# Side-chain swaps in a minibinder against a putative restriction endonuclease domain

An exposed strand edge offers backbone hydrogen bonds, but a binder must also accommodate the nonpolar and charged side chains around it. This site, on a putative restriction endonuclease domain-containing protein from Hyphomicrobiales, combines such an edge with a neighbouring helix. All structures and outcomes here are model predictions, not experimental measurements.

Target sequence: MTFQGHEQHLDAAAFLAWREAAIGDARYELLDGGVHAMGAERAEHARVKNAALRELEQGIAAAGLPCEAFPDGMAVKVDDANVFEPDVTVRCGAPLPGDAVLIDDPLIVIEVASPSTQRIDVLVKLSRYFRNPSIQHYLIVVPAGRVVVHHRRVGDRIEAASHEAGVIHLDPPGLALDVARLYPTPAP

Starting binder: MIIIKLTIYLSELEDLFYGPLRLNKELSKSGLRIKKVIYQFFVDEDGDEKIDVEIVIIPKDEPDN

A model of the two together, with the target as the first chain:
């Protein structure tokens, strides 16, 4: 059984076990039971996701919140057929054990949009992420337009608003995210 | 306040996501802007993935309150 481009349909448990045992430096996501390799990323994408992580870490510390922001590399389980590796995840509550490789209870998820066809589209992920009831906020950061689209859970619906400037309020847990700080290099 | 309601297929979400920047530009010519978009995802009787969409449009100079 191979997972390198062959059609395989796995549940989340099987995918996570395979992923933990996999040899090599490729990373994978599970979309509707199908395994997808994650492509290389550009420097612009990396800078923006690192800025998002830093800003959330600083906000958590300043507000004294019982939360932690994680970089990419941590798996987020959405449901039994969907496991993604977001660019940034925030969860709140008791600290995860140091050997944890999965977040079951994400509160905030951030994805930086990529032009690459080798990554699962952030809009496909939008339609899946809110299946996990702990997720209250999904931010799609679009570097080309220097815009953030904030999706938030309101009951059984999702409200979306675009931000090209100013501050996005993330309640819960009571964070503020300054859009300009996600783009540390000034616009030309 | 203008509210536009529509139902789209999940496959049409990309058009909705990137379309509002163009729509906002046209709305601005009429003194309007998009305040927010509200989504509700569902699976219809035929098994198709769909989205109920509500686009909330307000005067351009109206605060978000």

The 65-residue minibinder pairs its second strand with the backbone of target I158 and A160, while its first helix lies against target L123 and S127. Each design is built on and compared with the incumbent, the best design so far.

## 1. Positions 36 and 54

The swaps are K to M at position 36 and E to K at position 54, strand residues that form salt bridges with target E159 and R157, respectively. Predicted binding is essentially unchanged, and the starting design stays. M36 still packs against E159, while K54 has no lasting contact. These salt bridges appear dispensable, although opposing effects could cancel.

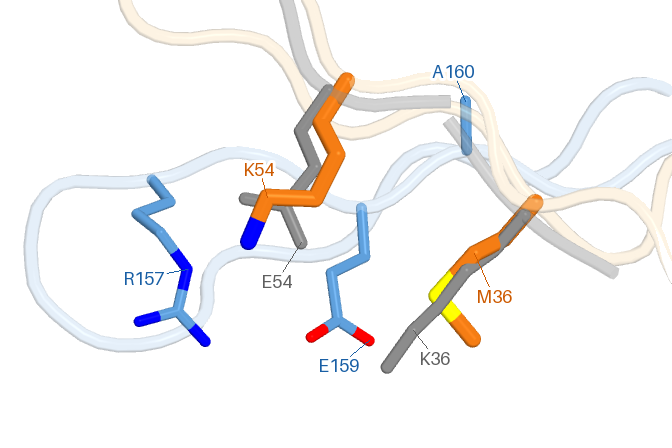
K36M and E54K with target R157, E159 and A160; old side chains are gray, new ones orange and target residues blue. Here and below, any dashes link polar atoms that lie close in one sampled model; some don't hold up in repeat predictions, and the text doesn't count them.

## 2. Positions 17 and 36

F to L at position 17 accompanies K to R at position 36. Helical F17 packs against target L123, I140, V142 and V149; K36 pairs with target E159. Computed binding goes down sharply. R36 preserves the salt bridge, but L17 reaches only L123, suggesting that leucine underfills this hydrophobic patch.

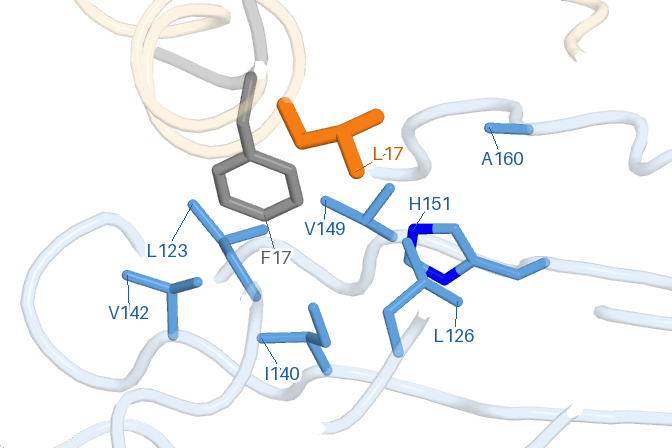
F17L amid target L123, I140, V142 and V149.

## 3. Positions 36 and 49

K to R at position 36, opposite target E159, is combined with E to V at position 49, a third-strand residue that bridges to target R128 and R131. The design is predicted to bind much worse. R36 again keeps its partner, whereas V49 loses steady contact. The missing carboxylate is the likelier cause, though neither swap is tested alone.

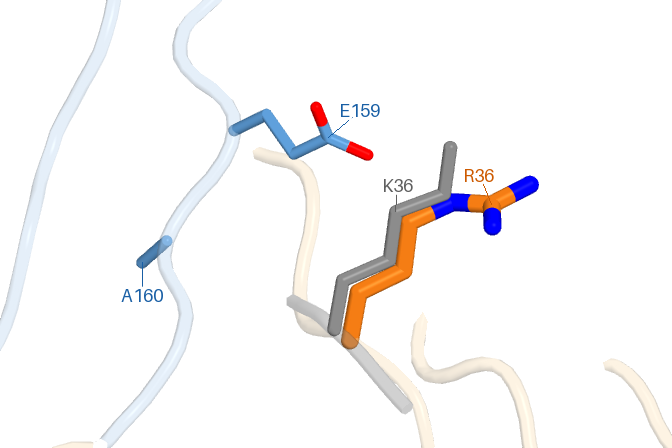
K36R beside target E159 and A160.

## 4. Positions 17 and 38

F to A at position 17 removes the ring from the hydrophobic patch, and I to K at position 38 replaces a strand residue resting on target R157. Predicted binding is greatly reduced. The binder cannot be placed reliably, so its contacts are unknown. An emptied patch and a positive charge near arginine are both plausible liabilities.

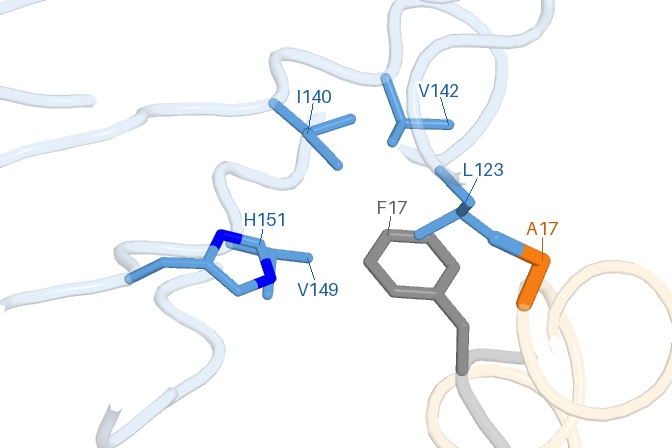
F17A with target L123, I140, V142, V149 and H151.

## 5. Positions 17 and 54

This design makes F to L at position 17, on the hydrophobic patch, and E to Y at position 54, the partner of target R157. It is inferior by the score. Y54 finds no stable partner. L17 this time retains the patch contacts and adds target R119, but binder L10 leaves target S127 and binder Q40 loses its hydrogen bond to target D156. Leucine may reach the patch only by shifting the binder.

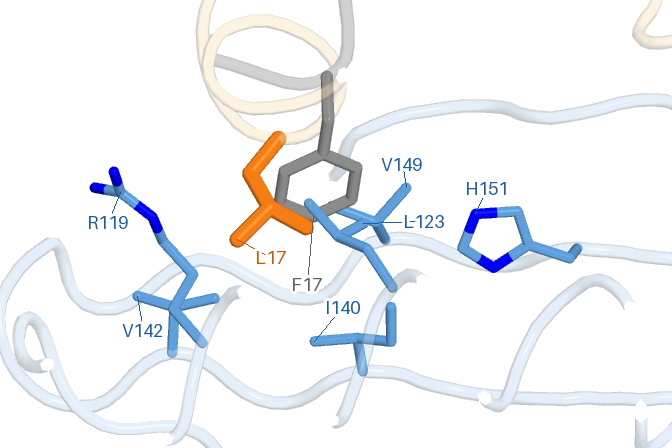
F17L with target R119, L123, I140, V142 and V149.

## 6. Positions 36 and 41

K to T at position 36 replaces the partner of target E159. F to V at position 41 shrinks a second-strand residue packed against target L126, S127 and I158. Computed binding drops steeply. T36 hydrogen-bonds to the backbone of target A160, while V41 only grazes S127. Since design 1 tolerates losing K36, the lost aromatic packing probably dominates.

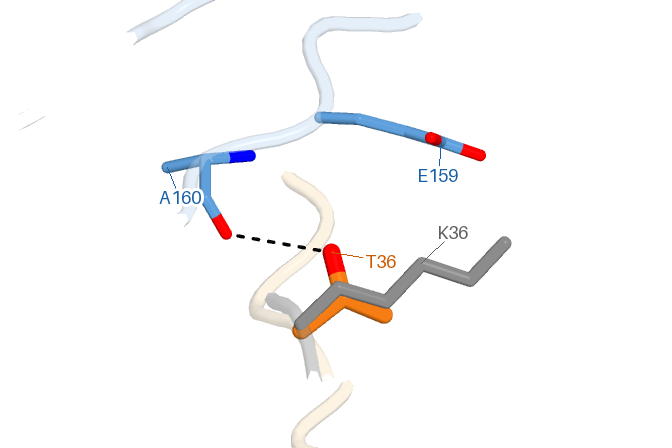
K36T next to target E159 and A160.

## 7. Positions 49 and 54

E to G at position 49 and E to R at position 54 remove acids paired with target R128 and R131, and with target R157, respectively. Predicted binding is reduced. G49 makes no steady contact, and R54 brings positive charge near R157. Repulsion may contribute, but design 1 tolerates a charge reversal at 54, which points toward position 49.

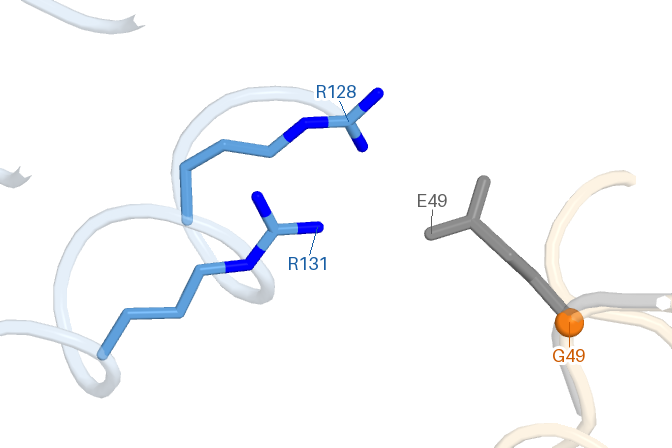
E49G facing target R128 and R131.

## 8. Positions 13 and 49

L to M at position 13 alters a helical contact with target L123, and E to L at position 49 replaces the acid serving target R128 and R131. The result is inferior by the score. M13 extends to target L126, while L49 merely brushes target S127 and R128. The added packing apparently cannot make up for the lost charge pairing.

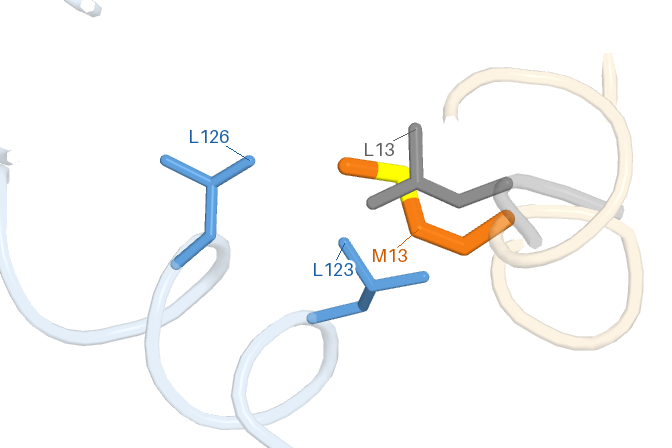
L13M against target L123 and L126.

## 9. Positions 39 and 41

The swaps are Y to L at position 39 and F to Y at position 41. Y39 covers target H151, I158 and A160 and bonds to the I158 backbone; F41 contacts target L126, S127 and I158. Computed binding goes down. L39 keeps the backbone bond but packs only on I158, and Y41 loses L126. Strand pairing alone seems insufficient when the packing around it thins.

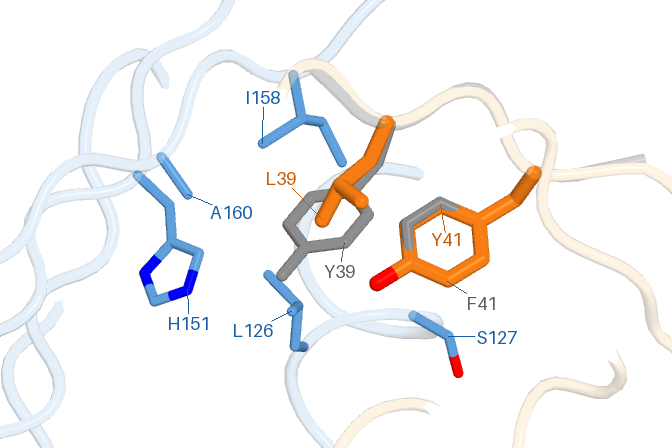
Y39L and F41Y with target L126, S127, H151, I158 and A160.

## 10. Positions 14 and 36

E to F at position 14 joins K to R at position 36. Helical E14 packs on target L123 near the like-charged target D121; K36 pairs with target E159. The design is predicted to bind worse. F14 removes the like-charge pairing and packs on target R119 and L123, while R36 keeps the salt bridge. These contacts do not explain the decline.

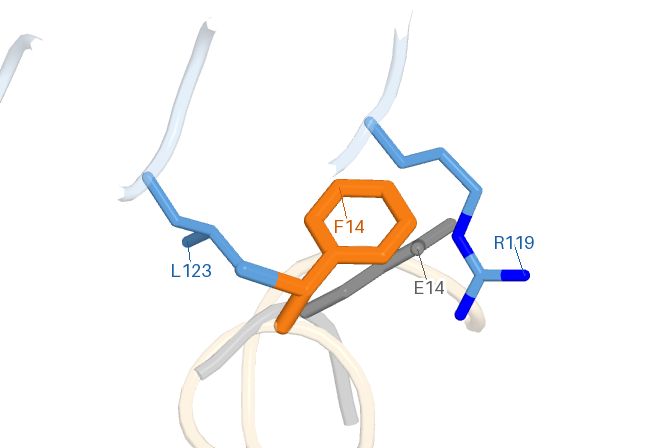
F14, from the E14F swap, near target R119 and L123.

## 11. Positions 17 and 39

F to M at position 17 and Y to P at position 39 replace the rings on the hydrophobic patch and on target H151, I158 and A160. Predicted binding is reduced. M17 retains only target V149, and P39 only I158. Proline has no amide hydrogen to donate, and the backbone bond to I158 disappears. Both changes plausibly contribute.

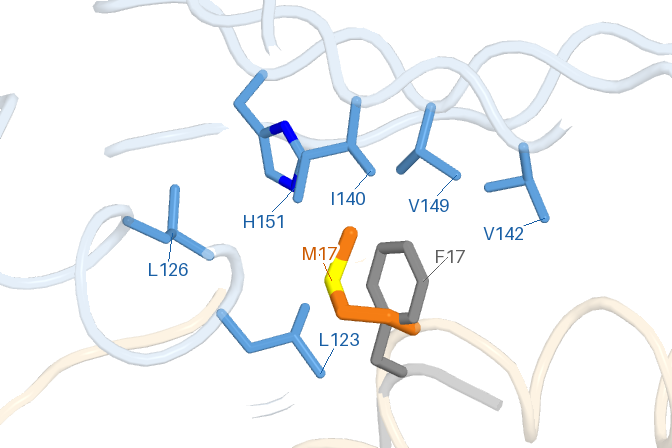
F17M with target L123, I140, V142 and V149.

## 12. Positions 17 and 41

F to Y at position 17 and F to Y at position 41 add hydroxyls to the rings on the hydrophobic patch and against target L126, S127 and I158. Computed binding falls. Y17 hydrogen-bonds to target H151 but leaves target I140 and V142, and Y41 again loses L126. The hydroxyls may displace the rings from their nonpolar partners.

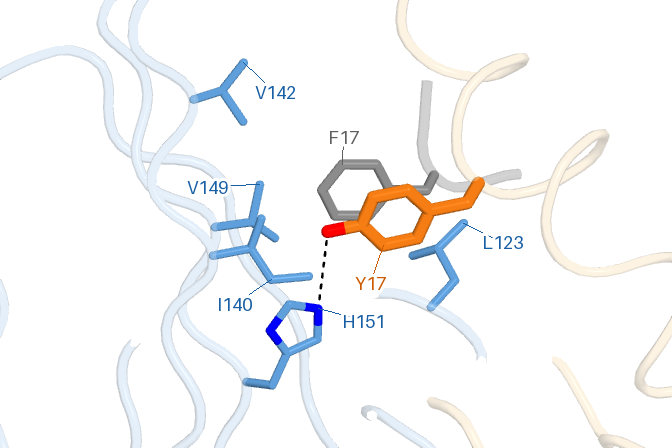
F17Y with target L123, I140, V142, V149 and H151.

## 13. Positions 28 and 35

S to K at position 28 changes a helical residue with no regular target contact, and K to L at position 35 changes a strand residue that skims target A161. Predicted binding is improved, and this design becomes the incumbent. L35 still skims A161, K28 lightly touches target E164, and binder E49 loses its bridge to target R128. Attraction between K28 and E164 may help, but such faint contacts leave the cause uncertain.

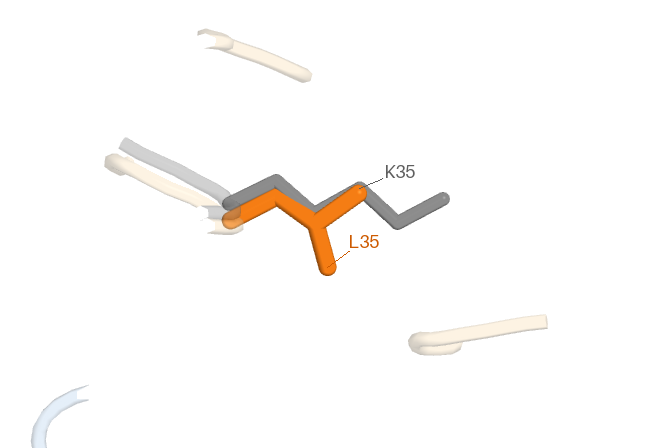
K35L, with no target residue close enough to be drawn.

## 14. Positions 14 and 41

E to D at position 14 shortens a side chain on target L123, and F to N at position 41 replaces the ring against target L126, S127 and I158. The design is predicted to bind worse than the incumbent. D14 only brushes target R119 and L123. N41 hydrogen-bonds to S127 but abandons the nonpolar contacts, probably a poor exchange.

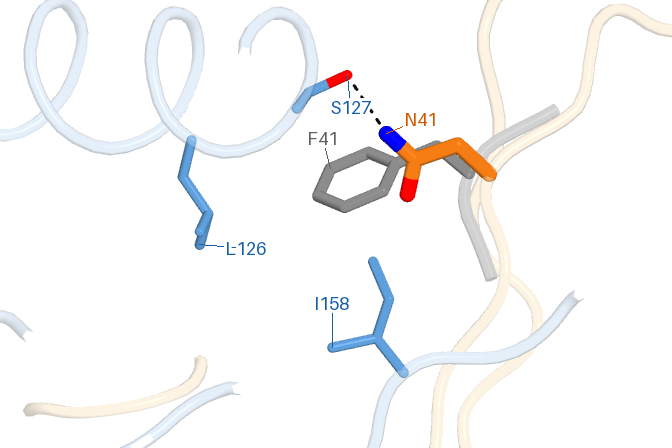
F41N with target L126, S127 and I158.

## 15. Positions 20 and 36

P to T at position 20 changes a helical residue without steady target contact, and K to I at position 36 replaces the partner of target E159. Computed binding goes up substantially, and both swaps are kept. T20 stays clear of the target, I36 lightly touches target E159, A160 and A161, and binder E49 regains target R128. Removing proline may regularize the helix, and β-branched isoleucine suits a strand, but their contributions cannot be separated.

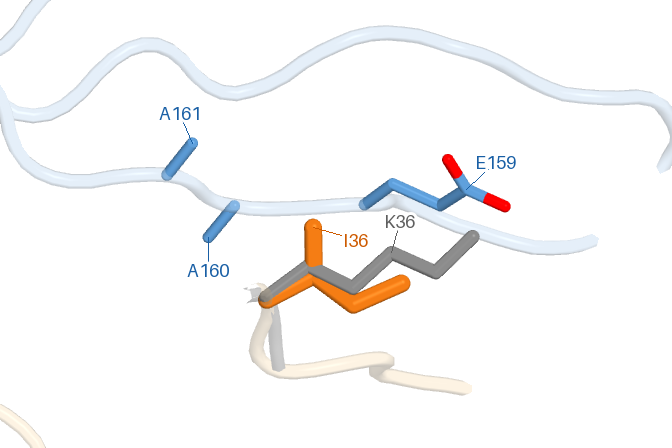
K36I beside target E159, A160 and A161.

## What the target wants

Design 15 is the best overall, carrying P20T, S28K, K35L and K36I, and is predicted to bind far better than the start.

Final binder: MIIIKLTIYLSELEDLFYGTLRLNKELKKSGLRILIVIYQFFVDEDGDEKIDVEIVIIPKDEPDN

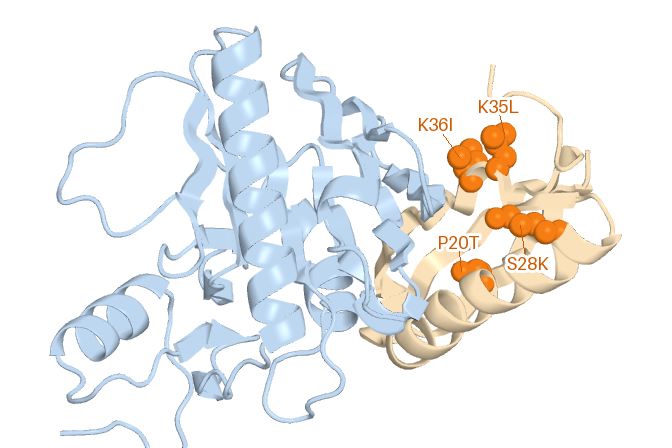
The final complex, with the target pale blue, the binder pale orange and side chains that differ from the start as orange spheres.

In the confidently modelled final interface, binder L21 packs on target V147 and binder K28 forms a salt bridge with target E164.

The predictions favor phenylalanine at binder position 17 for the target's L123, I140, V142 and V149 patch, and at 41 for target L126, S127 and I158. They favor tyrosine at 39 over target H151, backbone pairing through 37 and 39, and an acid at 49 facing target R128 and R131. Charge at 36 and an acid at 54 appear optional. Threonine at 20 with isoleucine at 36, and lysine at 28 with leucine at 35, are supported as pairs.

Although every swap is tested alongside another, the predictions argue against shrinking the interface rings, adding hydroxyls at 17 or 41, neutralizing 49, or placing proline in the pairing strand.